User: What surface does this antibody Fv cover on its target, an acyl carrier protein from an unclassified Sphingomonas?

Target sequence: MIARQWLEESTVSILGCDPAKVTDSAELERDLGADSLDFLEIFMTAEDHFKIEIADDELTSVKSFGQAVALIESKVAPE

Starting Fv: VH: EVQLVESGGGLVQPGGSLRLSCAASGFSISRRYIHWVRQAPGKGLEWVASIFLWVDDISYADSVKGRFTISADTSKNTAYLQMNSLRAEDTAVYYCARGMFGHRGGGRLFFEYWGQGTLVTVSS VL: DIQMTQSPSSLSASVGDRVTITCRASQSIDNLLAWYQQKPGKAPKLLIYSASTLQSGVPSRFSGSRSGTDFTLTISSLQPEDFATYYCQQGYSAPPTFGQGTKVEIK

Expert: It covers a largely helical patch where the hydrophobic L37, L40, M44 and L59 lie among the acidic D38, E41, E47 and D56. All structures and binding outcomes here are computed, not measured. HC and LC denote the antibody's heavy and light chains, residues without a prefix belong to the target, and numbering is sequential along each chain.

In CDR-H1, HC S30 hydrogen-bonds to D56, and HC R31 forms salt bridges with E47 and D56. In CDR-H2, HC F52, HC W54 and HC V55 together cover L37, L40 and L59. In CDR-H3, HC F101 rests on L40, E41 and M44, while HC R104 pairs with D38.

User: In the first round, is HC S30E/R32L an improvement over the starting design?

Expert: No, it's predicted to be a large step backward. HC S30 originally bonds to D56, and HC R32 grazes M44, but the variant cannot be placed reliably. Adding a carboxylate and removing a positive charge plausibly suits this acidic surface poorly, though the two effects can't be separated.

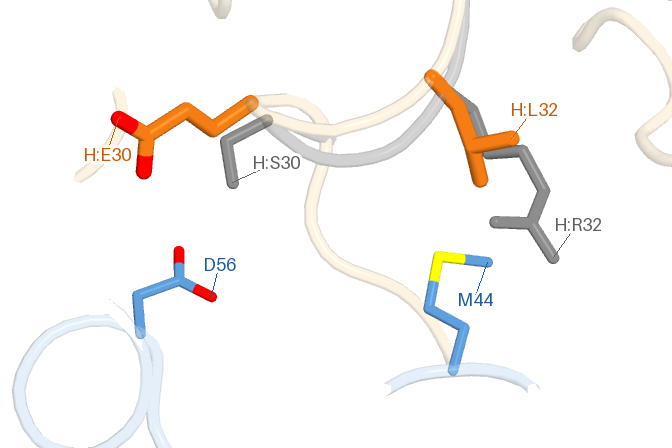
HC S30E/R32L overlaid on the earlier pose near M44 and D56, with old side chains gray, new ones orange and target residues blue. Dashes in these pictures mark polar contacts in a single prediction; some don't hold up in repeat predictions, and the text doesn't count them.

User: Suppose HC R31F/W54M were present. Would the antibody become a poorer binder?

Expert: Yes, a poorer one in the prediction, with no dependable pose. Phenylalanine cannot make HC R31's salt bridges, and methionine lacks the broad ring that HC W54 lays against S36, L40 and L59. Either loss could be responsible. The starting design remains the current lead.

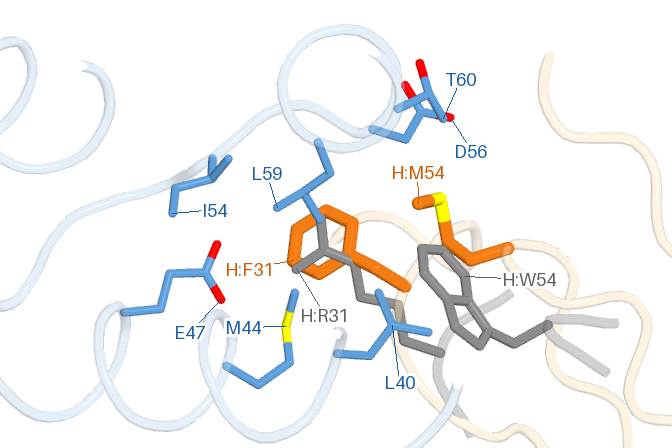
HC R31F/W54M with L40, M44, E47, D56 and L59.

User: Is the interaction likely to be reinforced by HC H103G?

Expert: Yes, it's predicted to be greatly reinforced, and this becomes the current lead. The CDR-H3 histidine only brushes D38 and E41, whereas glycine hydrogen-bonds to E41 through its backbone. Removing the side chain may let the loop approach more closely. Elsewhere, HC R32 settles against M44, HC Y33 against L37 and HC F52 against S36, while HC W54 releases S36 and HC V55 leaves L37.

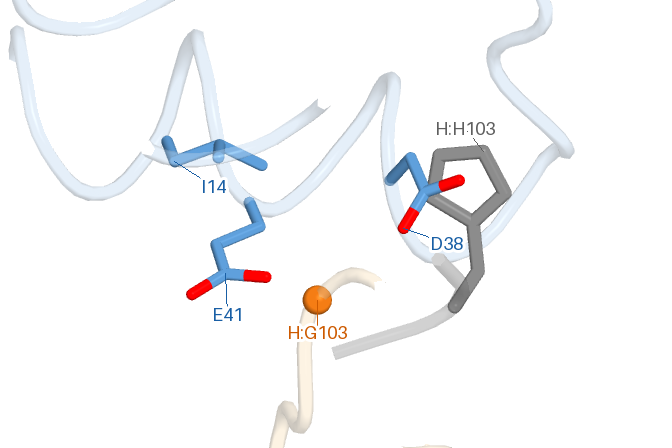
HC H103G near I14, D38 and E41, with the old binder overlaid on the new pose.

User: What's HC E112G likely to do to binding?

Expert: It's expected to diminish it sharply, so the mutation is dropped. HC E112 has no lasting target contact, and the variant's pose is uncertain, so contacts don't explain this. The glutamate may help maintain the shape of CDR-H3.

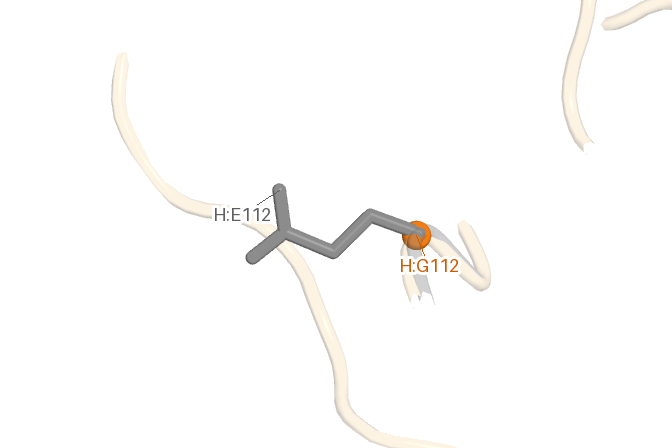
HC E112G overlaid on the earlier pose, with no target residue close enough to draw.

User: Is HC R31L/D57E an improvement over the current lead?

Expert: Yes, a predicted improvement, and both mutations are carried forward. HC R31's salt bridges and its bond to the I54 backbone disappear. Leucine keeps the packing against L40 and M44 and extends it to D56 and L59. The pose shifts, with HC R32 now pairing with E47 and D48 and HC W54 regaining its bond to the S36 backbone, although some aromatic packing on S36, L37 and D56 is lost.

This suggests a useful division of labor, with leucine covering the hydrophobic patch and the neighboring arginine meeting the acids. HC position 57 makes no steady contact before or after, but a contribution from it can't be excluded.

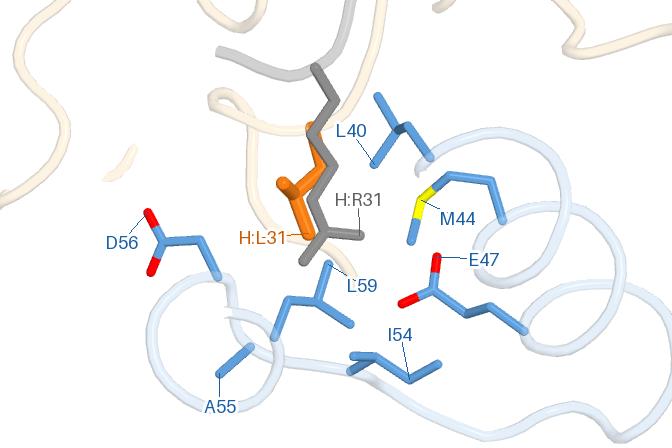
HC R31L with L40, M44, E47, I54, D56 and L59.

User: Suppose the next round adds HC G26T/F27Q. Would that make a poorer binder?

Expert: Yes, a far poorer one as modelled. HC position 26 skims E53 either way, while glutamine packs against E47, which the phenylalanine only grazes. HC S28 gains a bond to D56, but HC L31 loses L40 and HC W54 loses its bonds to S36. The original pair may support the CDR-H1 shape that positions HC L31, and it stays.

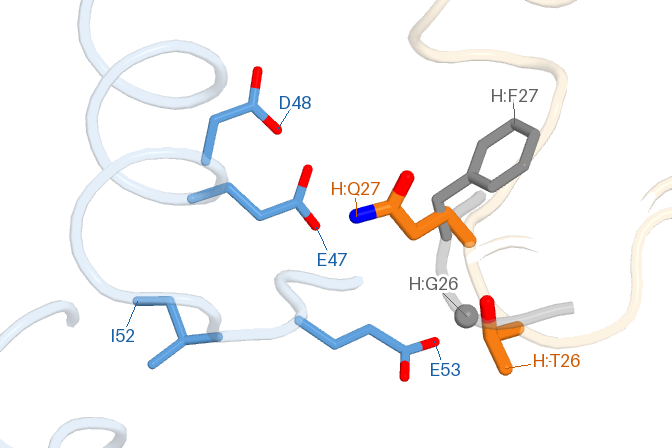
HC G26T/F27Q with E47, D48, I52 and E53.

User: Is HC R104G likely to reinforce the interaction?

Expert: No, the prediction leaves it about as is, and the current lead stands. The arginine's salt bridge with D38 and bond to the I14 backbone give way to a faint touch on E41. Those polar contacts apparently add little, perhaps because water satisfies the same groups nearly as well.

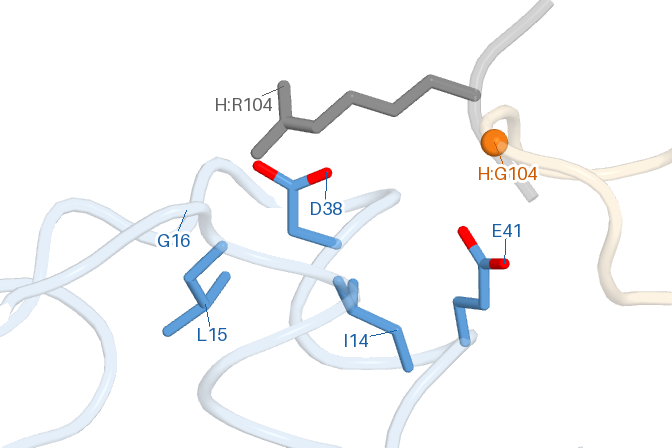
HC R104G with I14, D38 and E41.

User: What's HC L31P likely to do?

Expert: It greatly diminishes predicted binding. Leucine lies against L40, M44, D56 and L59, and with proline no trustworthy pose emerges. Proline has less reach and restricts the backbone, so it could spoil both the packing and the loop's shape.

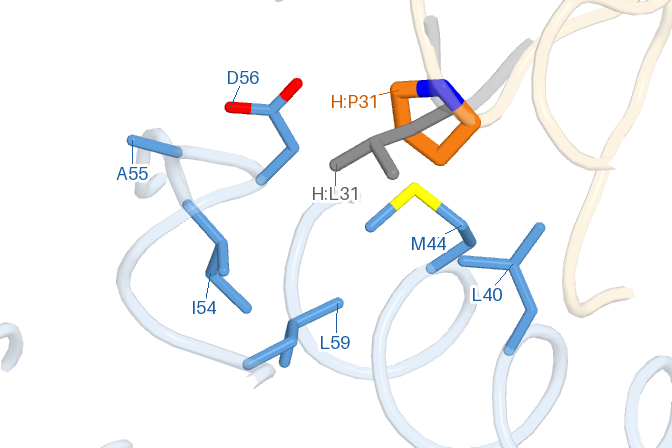
HC L31P overlaid on the earlier pose near L40, M44, D56 and L59.

User: Does HC W54I improve on the current lead?

Expert: No, it's computed to be a big step backward. Tryptophan hydrogen-bonds to S36 and rests against F39 and L40, whereas the isoleucine variant has no clear placement. Hydrophobicity alone seems insufficient here, since a short, branched side chain cannot cover the same area as an indole.

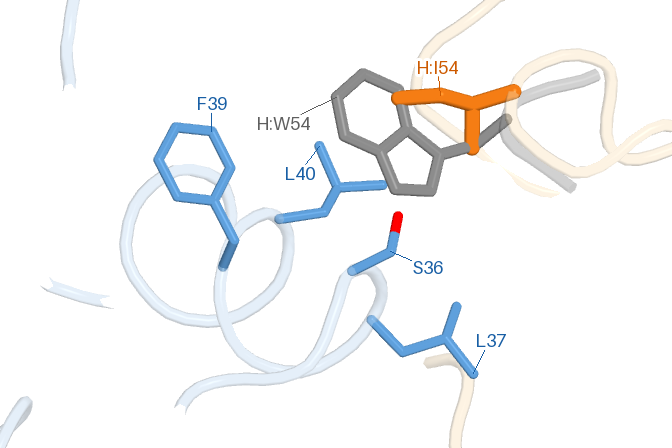
HC W54I overlaid on the earlier pose near S36, L37, F39 and L40.

User: Suppose HC L31K were present. Would binding be poorer?

Expert: Yes, much poorer by prediction. Lysine still packs against L40, M44 and D56, and even adds a salt bridge with D56 and a bond to the I54 backbone. However, the L59 contact goes, and HC W54 loses F39 and its bonds to S36. The new polar contacts probably don't repay the cost of poorer packing and a partly buried charge.

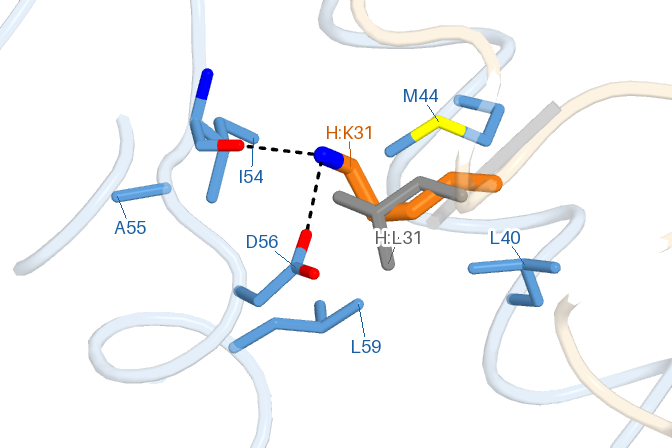
HC L31K with L40, M44, I54, D56 and L59.

User: Is the interaction likely to be reinforced by HC F27Y/S30D?

Expert: No, it's expected to be severely undermined. In the current lead, HC F27 lightly touches E47 and E53, and HC S30 bonds to D56. The variant gives no reliable pose. As in the first round, an acid at HC position 30 might repel D56, but neither round tests that alone.

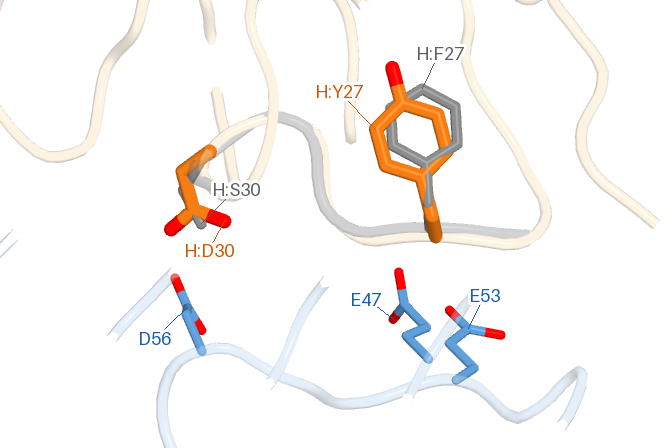
HC F27Y/S30D overlaid on the earlier pose near E47, E53 and D56.

User: What's HC R104E likely to do to binding?

Expert: Next to nothing, according to the prediction, so arginine stays. Glutamate gives up the links to I14 and D38 and finds no stable partner. With both side-chain removal and charge reversal tolerated, this position appears peripheral.

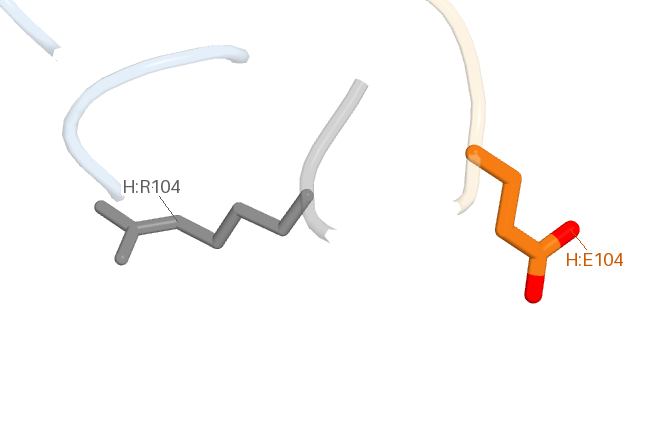
HC R104E with the old binder overlaid on the new pose and no target residue near enough to draw.

User: Is HC W54I/F101W an improvement?

Expert: No, it's a major predicted setback. Both original rings contact L40, with HC F101 also covering E41 and M44, and the variant can't be positioned with confidence. HC W54I is already very unfavorable alone, so this round shows only that HC F101W doesn't rescue it.

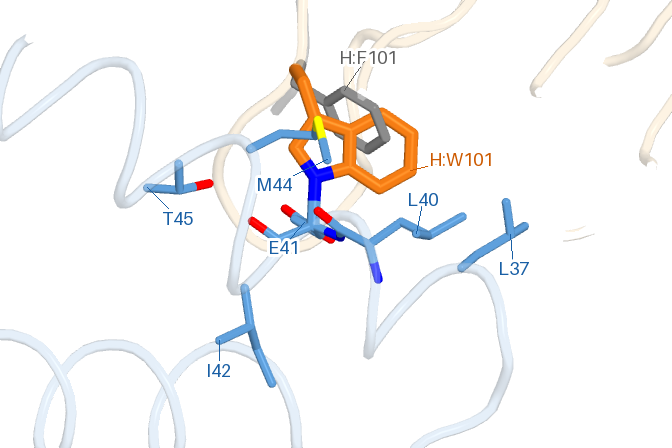
HC F101W with L37, L40, E41, M44 and T45.

User: Suppose the antibody carried HC R32K/G102N. Would it be a poorer binder?

Expert: Yes, it's modelled as far poorer. Lysine keeps arginine's packing against M44 and salt bridge with E47, but loses D48 and the bond to the M44 backbone. Asparagine reaches M44 where glycine only brushes E41, and HC R104 picks up D35. Arginine's broad guanidinium group may bridge partners that lysine cannot, though the asparagine could also be responsible.

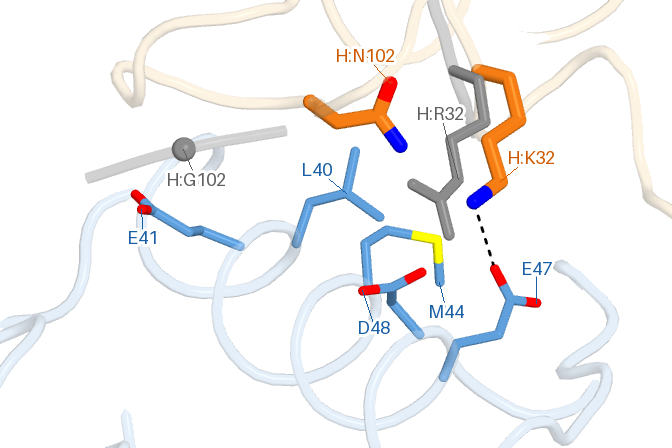
HC R32K/G102N with E41, M44, E47 and D48.

User: Is HC F101Y likely to strengthen the interaction?

Expert: No, it's predicted to weaken it greatly, leaving no convincing pose. Phenylalanine fits against L40, E41 and M44, and tyrosine adds only a hydroxyl. The site may be too snug for that group, or may bury it without a hydrogen-bond partner.

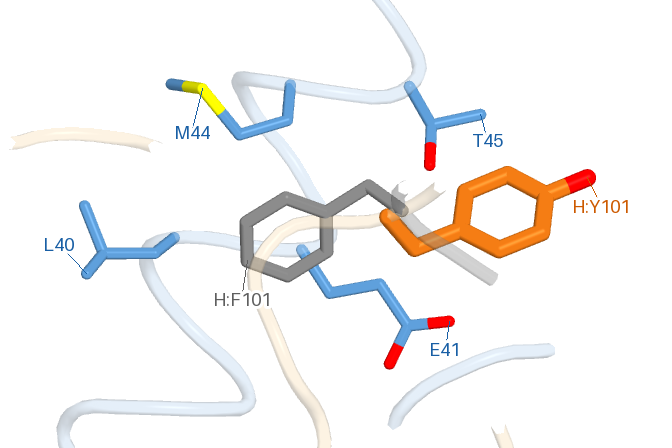
HC F101Y with L40, E41, M44 and T45.

User: What's the likely effect of HC G102P?

Expert: Essentially none on computed binding, so the current lead is kept. Proline, like glycine, makes only glancing contact with E41. This part of CDR-H3 seems to accept a stiffer backbone without benefiting from it.

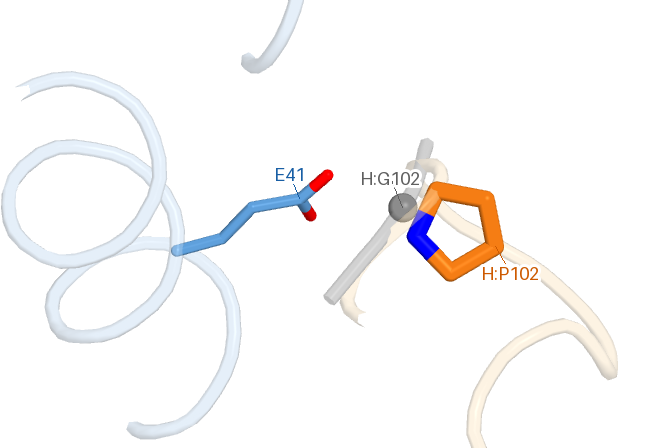
HC G102P with E41.

User: Is HC F52L an improvement over the current lead?

Expert: Yes, it's predicted to be an improvement, and it is adopted. Leucine keeps phenylalanine's contact with L40 but gives up L37. Meanwhile, HC W54 trades its hydrogen bonds to S36 for packing against D56, L59 and T60. The smaller neighbor may give the tryptophan room to settle there.

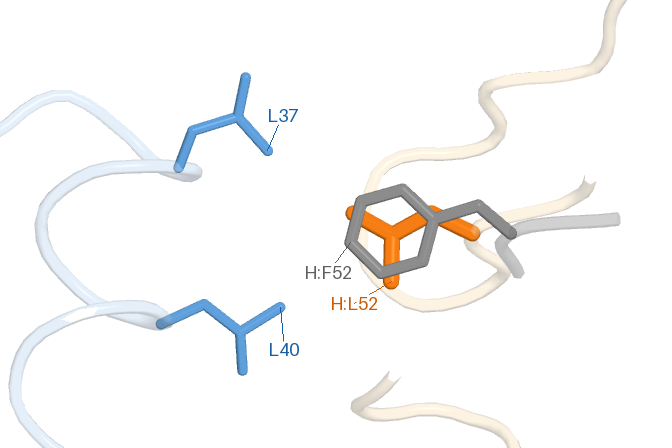
HC F52L with L37 and L40.

User: Which design comes out best overall?

Expert: The one carrying HC R31L/F52L/D57E/H103G, with LC unchanged. It is predicted to bind far better than the starting design, and its interface is modelled with confidence.

Final Fv: VH: EVQLVESGGGLVQPGGSLRLSCAASGFSISLRYIHWVRQAPGKGLEWVASILLWVDEISYADSVKGRFTISADTSKNTAYLQMNSLRAEDTAVYYCARGMFGGRGGGRLFFEYWGQGTLVTVSS VL: DIQMTQSPSSLSASVGDRVTITCRASQSIDNLLAWYQQKPGKAPKLLIYSASTLQSGVPSRFSGSRSGTDFTLTISSLQPEDFATYYCQQGYSAPPTFGQGTKVEIK

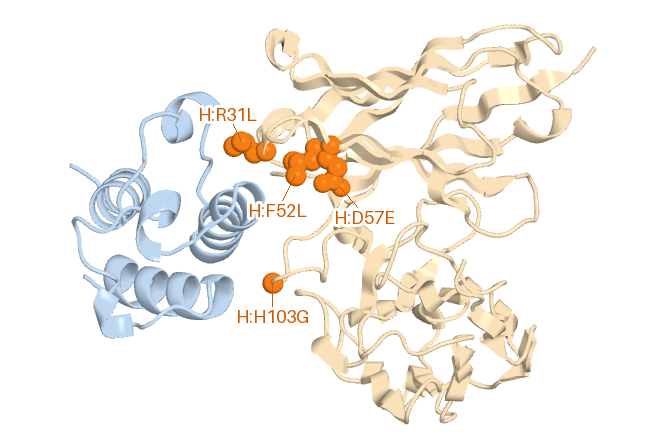
The whole final complex, with the target pale blue, the binder pale orange and side chains that differ from the start as orange spheres.

User: What does this target want from a binder?

Expert: The predictions favor closely fitted hydrophobic side chains over L40, M44 and L59: leucine at HC positions 31 and 52, tryptophan at HC 54 and phenylalanine at HC 101. Around that core, they favor partners for the acids, with HC S30 bonding to D56, HC R32 bridging E47 and D48, and glycine at HC 103 bringing its backbone to E41. HC R98 also pairs with D48, though it is untested, while HC R104 appears dispensable.

They argue against lysine or proline at HC 31, isoleucine at HC 54 and tyrosine at HC 101. Glycine at HC 112 is also disfavored, even though the glutamate there ends up near the like-charged D48. Acids at HC 30 and replacements at HC 26, 27 and 32 look risky, although that evidence comes only from paired mutations. Overall, the predictions favor keeping the hydrophobic core well packed and meeting the target's charges from its edge.